Nanobody design against a Roadblock/LAMTOR2 domain-containing protein

The target was a Roadblock/LAMTOR2 domain-containing protein from a Patescibacteria bacterium.

Target sequence, possibly one domain of the protein: MNQEAKEKKEKFQKIILSIITELIEPKKICVIVLANGRYVGIKTTEKDEEKLLKDGLFNNIKKTIVDISNKIYGKGTVTINLRGTF

Starting nanobody, numbered sequentially along the chain: QVQLVESGGGLVQPGGSLRLSCAASGSLSRLIAIGWYRQAPGEQRESVASMNFLGGTRYADSVKGRFTISRDNAKNTVALQMNSLKPEDTAVYYCHAKVLIDEEVVEYWGQGTQVTVSS

Folding the sequences together gives this model.
Amino acid sequence: MNQEAKEKKEKFQKIILSIITELIEPKKICVIVLANGRYVGIKTTEKDEEKLLKDGLFNNIKKTIVDISNKIYGKGTVTINLRGTF
Amino acid sequence: QVQLVESGGGLVQPGGSLRLSCAASGSLSRLIAIGWYRQAPGEQRESVASMNFLGGTRYADSVKGRFTISRDNAKNTVALQMNSLKPEDTAVYYCHAKVLIDEEVVEYWGQGTQVTVSS
């Protein structure tokens, strides 16, 4: 992975973490960015996953992540999944 | 690039009220969260109240029911209404913002405003 790709990945991860932290204050969280920003995996605790899925919050988070991905990586399809729980 | 300016601190008797205000200079195009921290002498700085970019609020347990955070989106300001003040609320109160600028997460702090609750 070249330096530019590493920097983009780190920026994207930091932004996603900052957003989720301010929305639900997760006890434990891991954000994985793969496929040059086209895949985002989110893993958290069972209780925090329930918070994410309440009231359409995860759908709003996904829309925000897609918007940011488009700004960092250019327009493209982004897959965003919950990757199980801690 | 962004400056936060607090106002509204002062001396008040127990049971009294104060309203803190924080104005952001410059454009906050992608605000993530804005709110208030406080620090008493010899203590660590603690979160008091915050509002995220979706309008959700959270409060420290010690201030729930007494403090209310609000935001004026048109003026890019945040306020903290502090009711039923106690001597334990005595601290320097800081405005804090987490902002997305040019794809970087940046945190800004105000200079602080003193709140003193004493007889």

All structures and binding outcomes here are predictions from modeled complexes, not measurements.

The first candidate carried Leu54Asn in CDR2, and the predicted effect was negative. In the starting design, which served as the parent, Leu54 lay against the target's Leu23. With asparagine there, the nanobody could not be placed on the target with confidence. Exchanging a hydrocarbon side chain for an amide may have cost a useful hydrophobic contact in this setting, and the parent was kept.

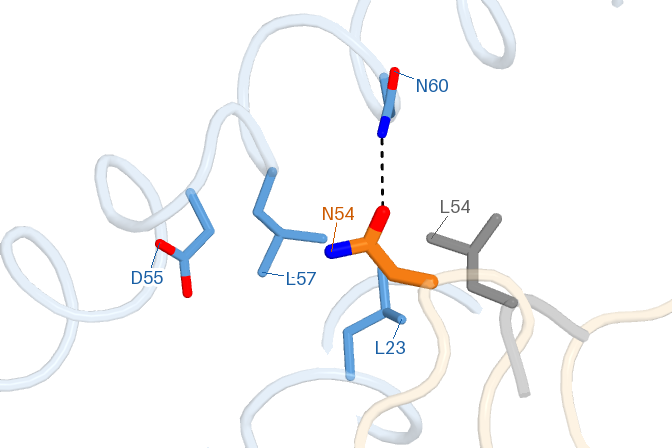
Leu54Asn near target Leu23, Asp55, Leu57 and Asn60, with the old side chain in gray, the new one in orange and target residues in blue. Throughout, dashed lines are the polar contacts of just the one model drawn; only those that persist from model to model count as bonds in the text.

Ile32Met, in CDR1, was predicted to weaken binding. Isoleucine had touched the target's Glu22, whereas the longer, more flexible methionine met Ser18 and Ile19 on the same helix. The binder's Asn52 also lost its hydrogen bond to the Glu22 backbone. The new contacts apparently did not compensate for the altered fit, so Ile32 stayed.

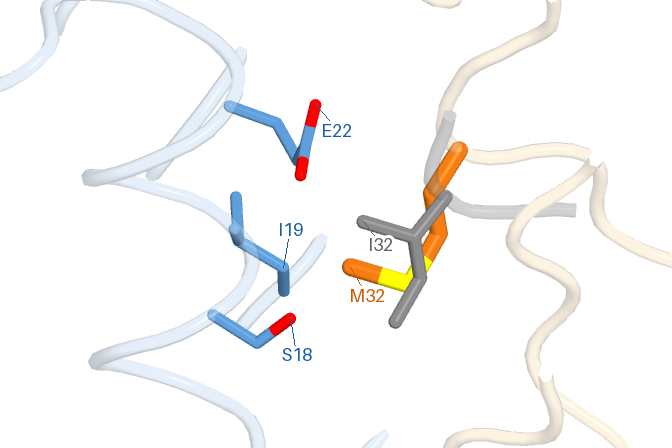
Ile32Met with target Ser18, Ile19 and Glu22.

For Arg30Ser/Ala33Pro/Gly56Ile, the predicted effect was strongly negative. In the parent, CDR1 residue Arg30 formed a salt bridge with the target's Asp67, although it also lay near the like charge of Lys71. Ala33 rested against target Glu22, and Gly56 in CDR2 had no consistent contact. The candidate gave no reliable binding geometry. Serine could not supply the salt bridge, and proline and isoleucine both restrict the backbone, but the loss could not be assigned to any one edit. None was retained.

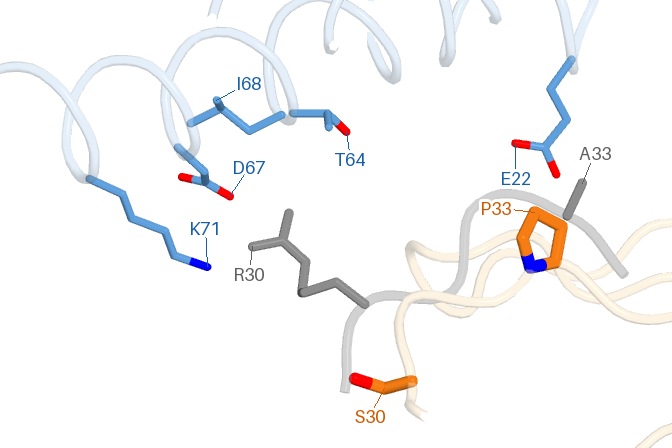
Arg30Ser and Ala33Pro with target Glu22, Thr64, Asp67, Ile68 and Lys71.

Ala33His on its own was predicted to weaken binding. The small methyl group of Ala33 had fitted next to the target's Glu22, and with an imidazole ring in its place the modeled complex became uncertain. A shortage of room was a plausible reason, and alanine was kept.

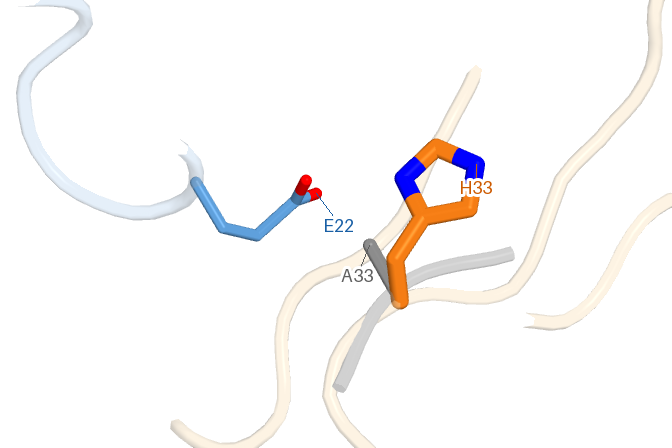
Ala33His beside target Glu22.

The CDR2 edit Arg58Leu had a positive predicted effect. Arginine had formed salt bridges with the target's Glu22 and Glu25, while leucine kept only a packing contact with Glu25. Elsewhere, the binder's Ile32 gained contact with target Ile19 and its Leu54 with target Asn60, although Asn52 lost its hydrogen bond to the Glu22 backbone. Salt bridges at a surface often contribute little, because both charges must give up water to form them, and the added packing may have been worth more. This candidate became the parent.

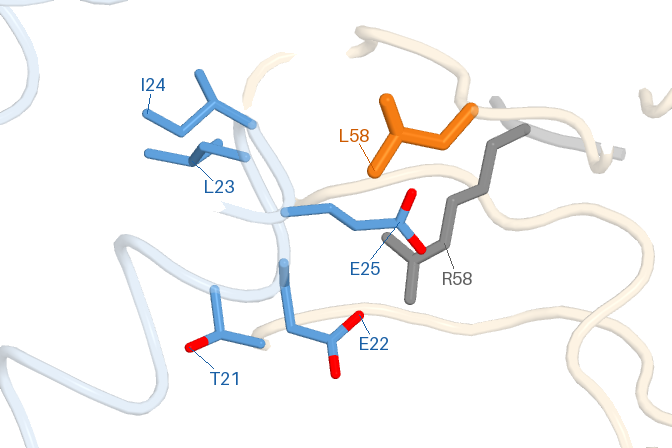
Arg58Leu with target Thr21, Glu22, Leu23, Ile24 and Glu25.

Ile32Phe was predicted to weaken binding greatly. In the new parent, Ile32 sat against the target's Ile19 and Glu22. Phenylalanine kept Ile19 and reached Ile15 and Ser18, but left Glu22. As with methionine, a larger side chain shifted along the helix, which suggested that the compact, branched shape of isoleucine mattered more than extra hydrophobic area. The edit was dropped.

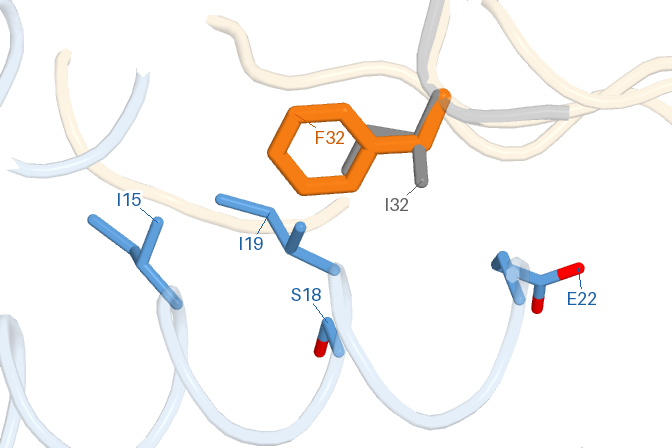
Ile32Phe with target Ile15, Ser18, Ile19 and Glu22.

In CDR3, Glu103Leu was predicted to strengthen binding. Both the old and the new side chain lay against the target's Lys71 and Ile72, so the partners stayed the same while the chemistry changed. Glutamate had made no salt bridge with that lysine. Leucine probably suited the isoleucine and the hydrocarbon stem of the lysine better, and it spared the cost of partly burying a charge. The edit joined Arg58Leu in the parent.

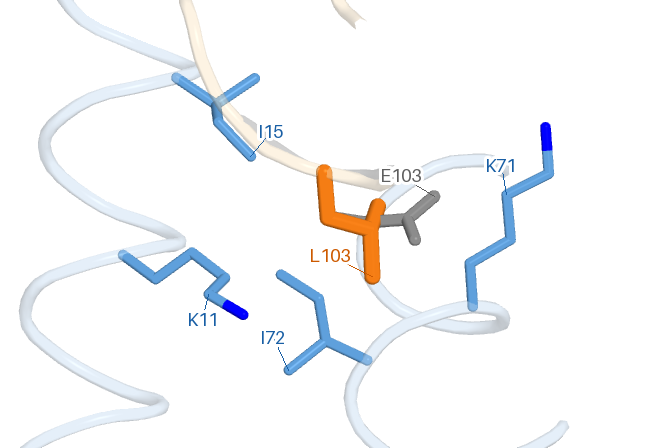
Glu103Leu with target Lys11, Ile15, Lys71 and Ile72.

The next candidate carried Leu58Arg, with a negative predicted effect. Leu58 had been in contact with the target's Ile24 and Glu25. Arginine restored the salt bridges to Glu22 and Glu25 but gave up Ile24, while the binder's Leu103 picked up target Ile15. Leucine had now outperformed arginine in two backgrounds, supporting the inference that these salt bridges were not worth their cost. Leu58 remained.

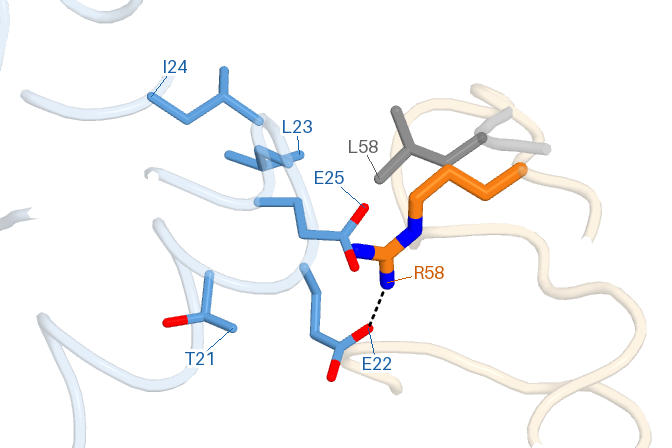
Leu58Arg with target Thr21, Glu22, Leu23, Ile24 and Glu25.

Ala33Gly/Ser50Asp/Asn52Gln was predicted to weaken binding sharply. In the parent, Ala33 touched the target's Glu22, Ser50 in CDR2 only grazed it, and Asn52 lay against target Leu23. No dependable complex emerged for the candidate. Aspartate would have put a negative charge near Glu22, glycine removed the methyl contact, and glutamine lengthened a side chain at the interface. Any of these could have contributed, and the parent was unchanged.

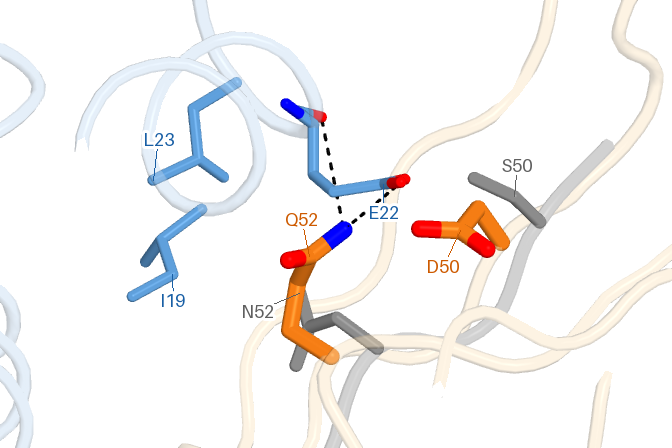
Asn52Gln and Ser50Asp with target Ile19, Glu22 and Leu23.

A large negative effect was predicted for the CDR3 combination Lys98Gln/Leu100Phe/Val105Ile. Lys98 had lain along the target's Glu22 and formed a salt bridge with it. Leu100 had touched target Ile15 and Ile68, and Val105 had touched Ile15 and Ser18. The candidate's position on the target was uncertain. It had lost a charge pair while enlarging two hydrophobic side chains near Ile15, and these effects could not be separated. All three edits were discarded.

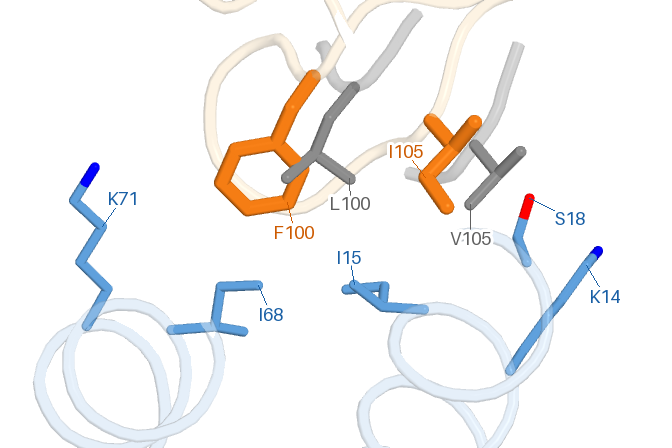
Val105Ile and Leu100Phe with target Lys14, Ile15, Ser18, Ile68 and Lys71.

With Arg30Tyr/Ala33Tyr/Leu103Phe, predicted binding became much weaker. Aromatic rings replaced the arginine that paired with the target's Asp67, the alanine beside Glu22, and the leucine against Lys71 and Ile72. The model offered no trustworthy arrangement of the two proteins. Crowding at position 33 would have been consistent with the histidine result, although the other edits might have mattered as much. The parent stood.

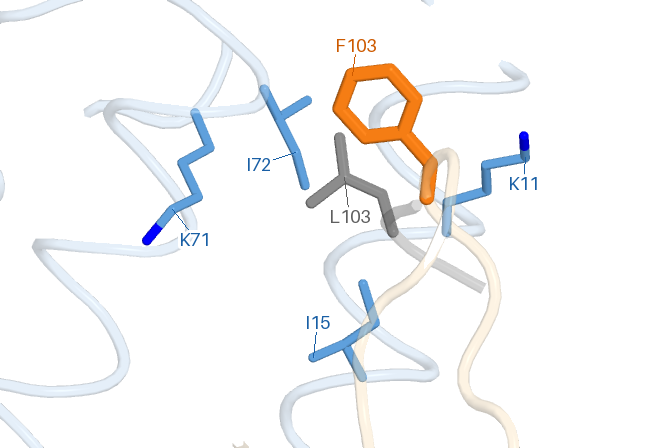
Leu103Phe with target Lys11, Ile15, Lys71 and Ile72.

The predicted effect of Ser50Arg/Asn52Leu/Leu58Ile, all in CDR2, was negative. Where serine had hardly reached the target's Glu22, Arg50 lay against it, formed a salt bridge and hydrogen-bonded to its backbone. Leu52 added Glu22 to the existing Leu23 contact, and position 58 moved from target Ile24 and Glu25 to Leu23. The binder's Leu54 gained a backbone hydrogen bond to target Asn60 and a contact with Ile61, and its Lys98 bonded to the Ser18 backbone. However, binder Phe53 lost target Ile19 and Leu23, and binder Ile32 lost Glu22. Displacing the phenylalanine from its hydrophobic partners may have outweighed the gains, and the candidate was set aside.

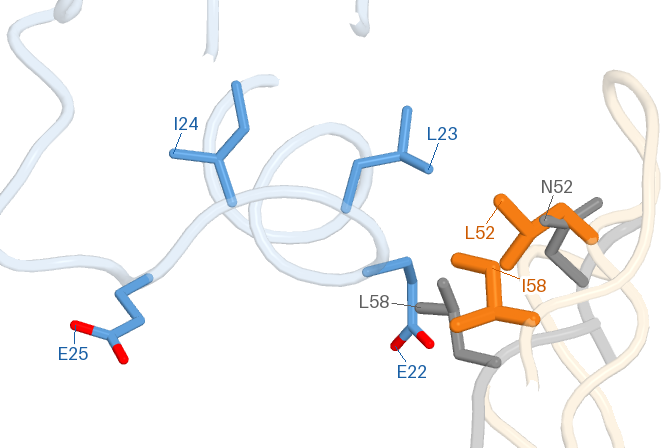
Leu58Ile and Asn52Leu with target Glu22, Leu23, Ile24 and Glu25.

Asn52His/Leu54Ser/Leu58Lys, also in CDR2, was predicted to strengthen binding. Asn52 had touched only the target's Leu23, whereas His52 contacted Glu22, Leu23 and Ile61 and hydrogen-bonded to the Ile19 backbone. Position 54 exchanged its packing against Leu23 and Asn60 for contacts with Leu57 and Ile61 and a backbone hydrogen bond to Asn60. Lys58 lay along Leu23 and bonded to the backbones of Thr21 and Ile24, where the target helix ends in a loop. Carbonyls at the end of a helix lack their usual partners and can suit a lysine amine, a different role from the salt bridges that arginine had made.

The neighbors adjusted as well. The binder's Ser50 bonded to the target's Glu22 backbone, its Thr57 made a backbone hydrogen bond to Lys51, and its Phe53 traded Leu23 for Ile61, while Val105 lost Ile15. The loop seemed to have settled into a better fit, which might explain why serine was accepted at position 54 when asparagine alone had not been. No single edit could be credited, and all three passed into the parent.

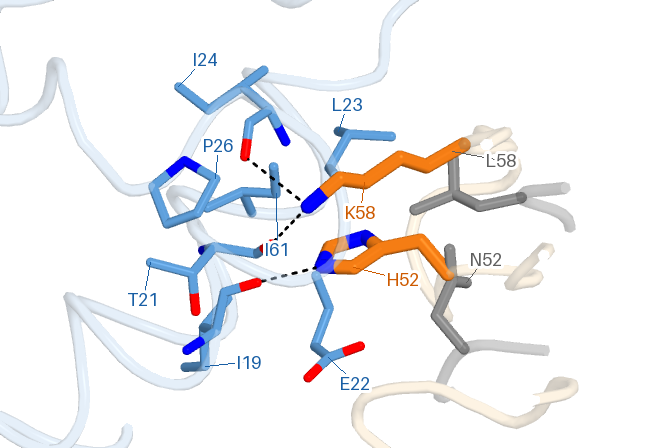
Leu58Lys and Asn52His with target Ile19, Thr21, Glu22, Leu23, Ile24, Pro26 and Ile61.

Ile32Asp/Phe53Tyr/Gly56Leu had a strongly negative predicted effect. In the parent, Ile32 contacted the target's Ile19 and Glu22, Phe53 nestled among Ile19, Ile61 and Thr64, and Gly56 just skimmed Leu23 and Leu57. The candidate could not be positioned reliably. A carboxylate near Glu22, a hydroxyl in a largely hydrophobic site and added bulk at position 56 were all possible liabilities. None was carried forward.

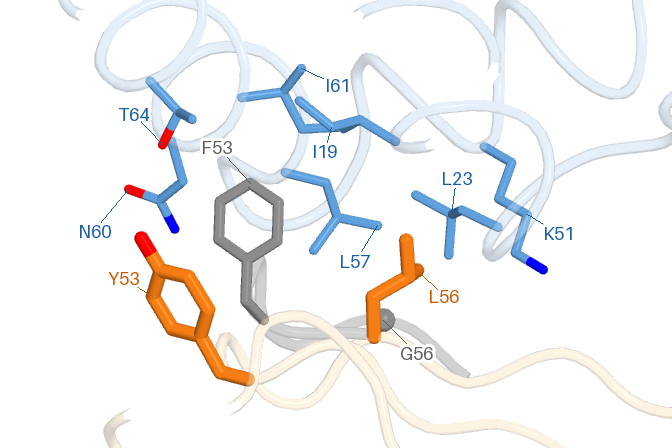
Phe53Tyr and Gly56Leu, laid onto the earlier design's pose, with target Ile19, Leu23, Lys51, Leu57, Asn60, Ile61 and Thr64.

Leu100Phe, taken alone, was predicted to weaken binding. The ring met the same target residues as leucine, Ile15 and Ile68, but the binder's Arg30 lost its salt bridge to Asp67. The larger side chain may have disturbed the neighboring CDR1 without finding new partners, and Leu100 was retained.

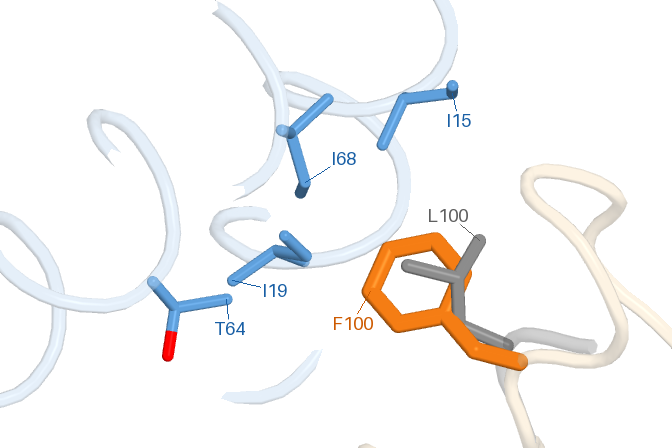
Leu100Phe with target Ile15, Ile19, Thr64 and Ile68.

For Gly56Ala, the predicted effect was negative. The added methyl group turned a marginal approach into a contact with the target's Leu57. Binder Ile32 gained target Ser18 and binder Val105 regained Ile15, but Ile32 and His52 both left Glu22, and Ser50 lost its hydrogen bond to that residue's backbone. Even a small side chain appeared to shift the nanobody away from Glu22, so glycine stayed.

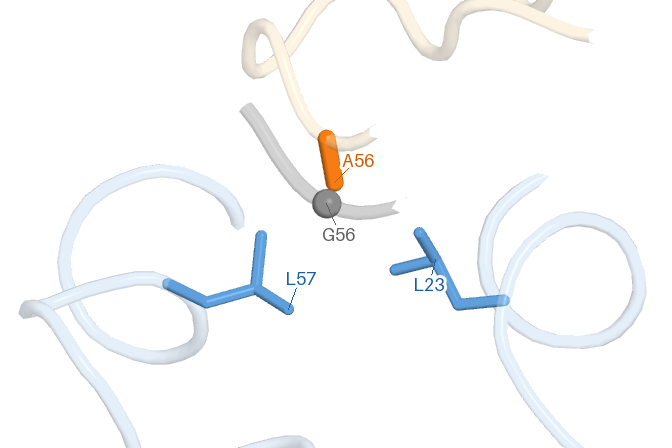
Gly56Ala with target Leu23 and Leu57.

Gly56Val was predicted to weaken binding. Valine pressed against both Leu23 and Leu57 of the target, which glycine had only approached. Again the binder's Ile32 moved from Glu22 to Ser18, Val105 gained Ile15 and Ser50 lost its hydrogen bond, and this time Phe53 also lost target Ile61. Glycine probably allowed a close approach or a backbone turn that residues with side chains could not, and it was kept.

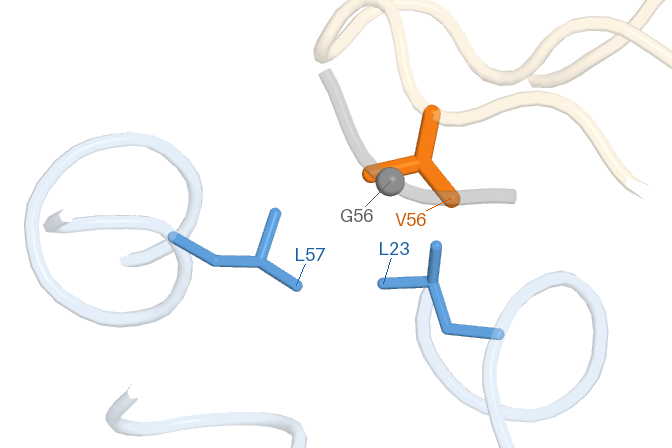
Gly56Val with target Leu23 and Leu57.

Leu100Trp had a negative predicted effect. Like leucine, tryptophan contacted the target's Ile15 and Ile68. The binder's Lys58 gained a salt bridge to Glu25 and a hydrogen bond to the Glu22 backbone, and its Ile32 reached Ser18. However, Ser50 lost its bond to Glu22, and Arg30 lost its salt bridge to Asp67, though it also escaped the like charge of Lys71. Both aromatic replacements had thus broken the same salt bridge, suggesting that leucine was already large enough. The edit was not adopted.

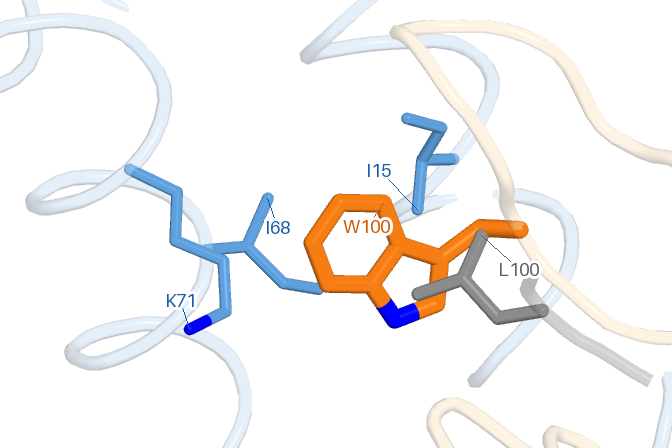
Leu100Trp with target Ile15, Ile68 and Lys71.

The best design overall was therefore the parent carrying Asn52His/Leu54Ser/Arg58Lys/Glu103Leu relative to the start. It was predicted to bind far more strongly than the starting nanobody, and its interface was modeled with confidence.

Final sequence: QVQLVESGGGLVQPGGSLRLSCAASGSLSRLIAIGWYRQAPGEQRESVASMHFSGGTKYADSVKGRFTISRDNAKNTVALQMNSLKPEDTAVYYCHAKVLIDLEVVEYWGQGTQVTVSS

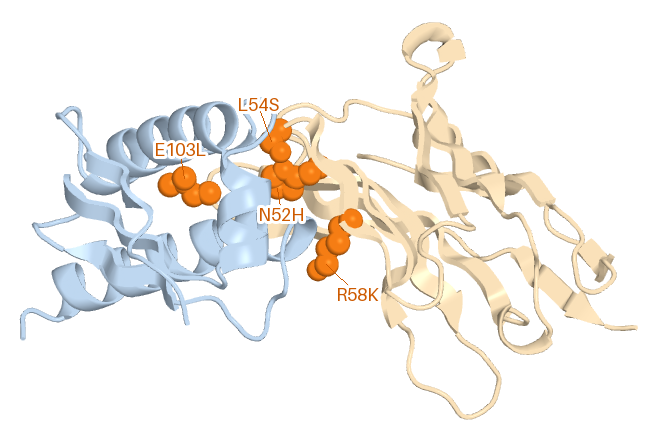
The whole final complex, with the target in pale blue, the binder in pale orange and the side chains that differ from the start as orange spheres.

For this target, the predictions favored closely fitted hydrophobic side chains against its helices. The binder's Ile32 met target Ile19 and Glu22, Phe53 met Ile19, Ile61 and Thr64, and Leu100 met Ile15 and Ile68. Leucine was preferred to glutamate at position 103, where it finally lay against Lys11, Ile15, Lys71 and Ile72. Around the helix end near target Glu22, the favored CDR2 combined Ser50, His52, Ser54 and Lys58, a set supported as a group and rich in hydrogen bonds involving the backbone. Binder Arg30 and Lys98 supplied salt bridges to target Asp67 and Glu22, although neither was tested alone.

The predictions argued against enlarging Ile32, Ala33 or Leu100, against replacing Gly56, against asparagine at position 54 in the starting loop, and against arginine at position 58 despite its salt bridges. They generally favored preserving the fit around target Ile19, Glu22 and Leu23 over adding bulk or charge pairs.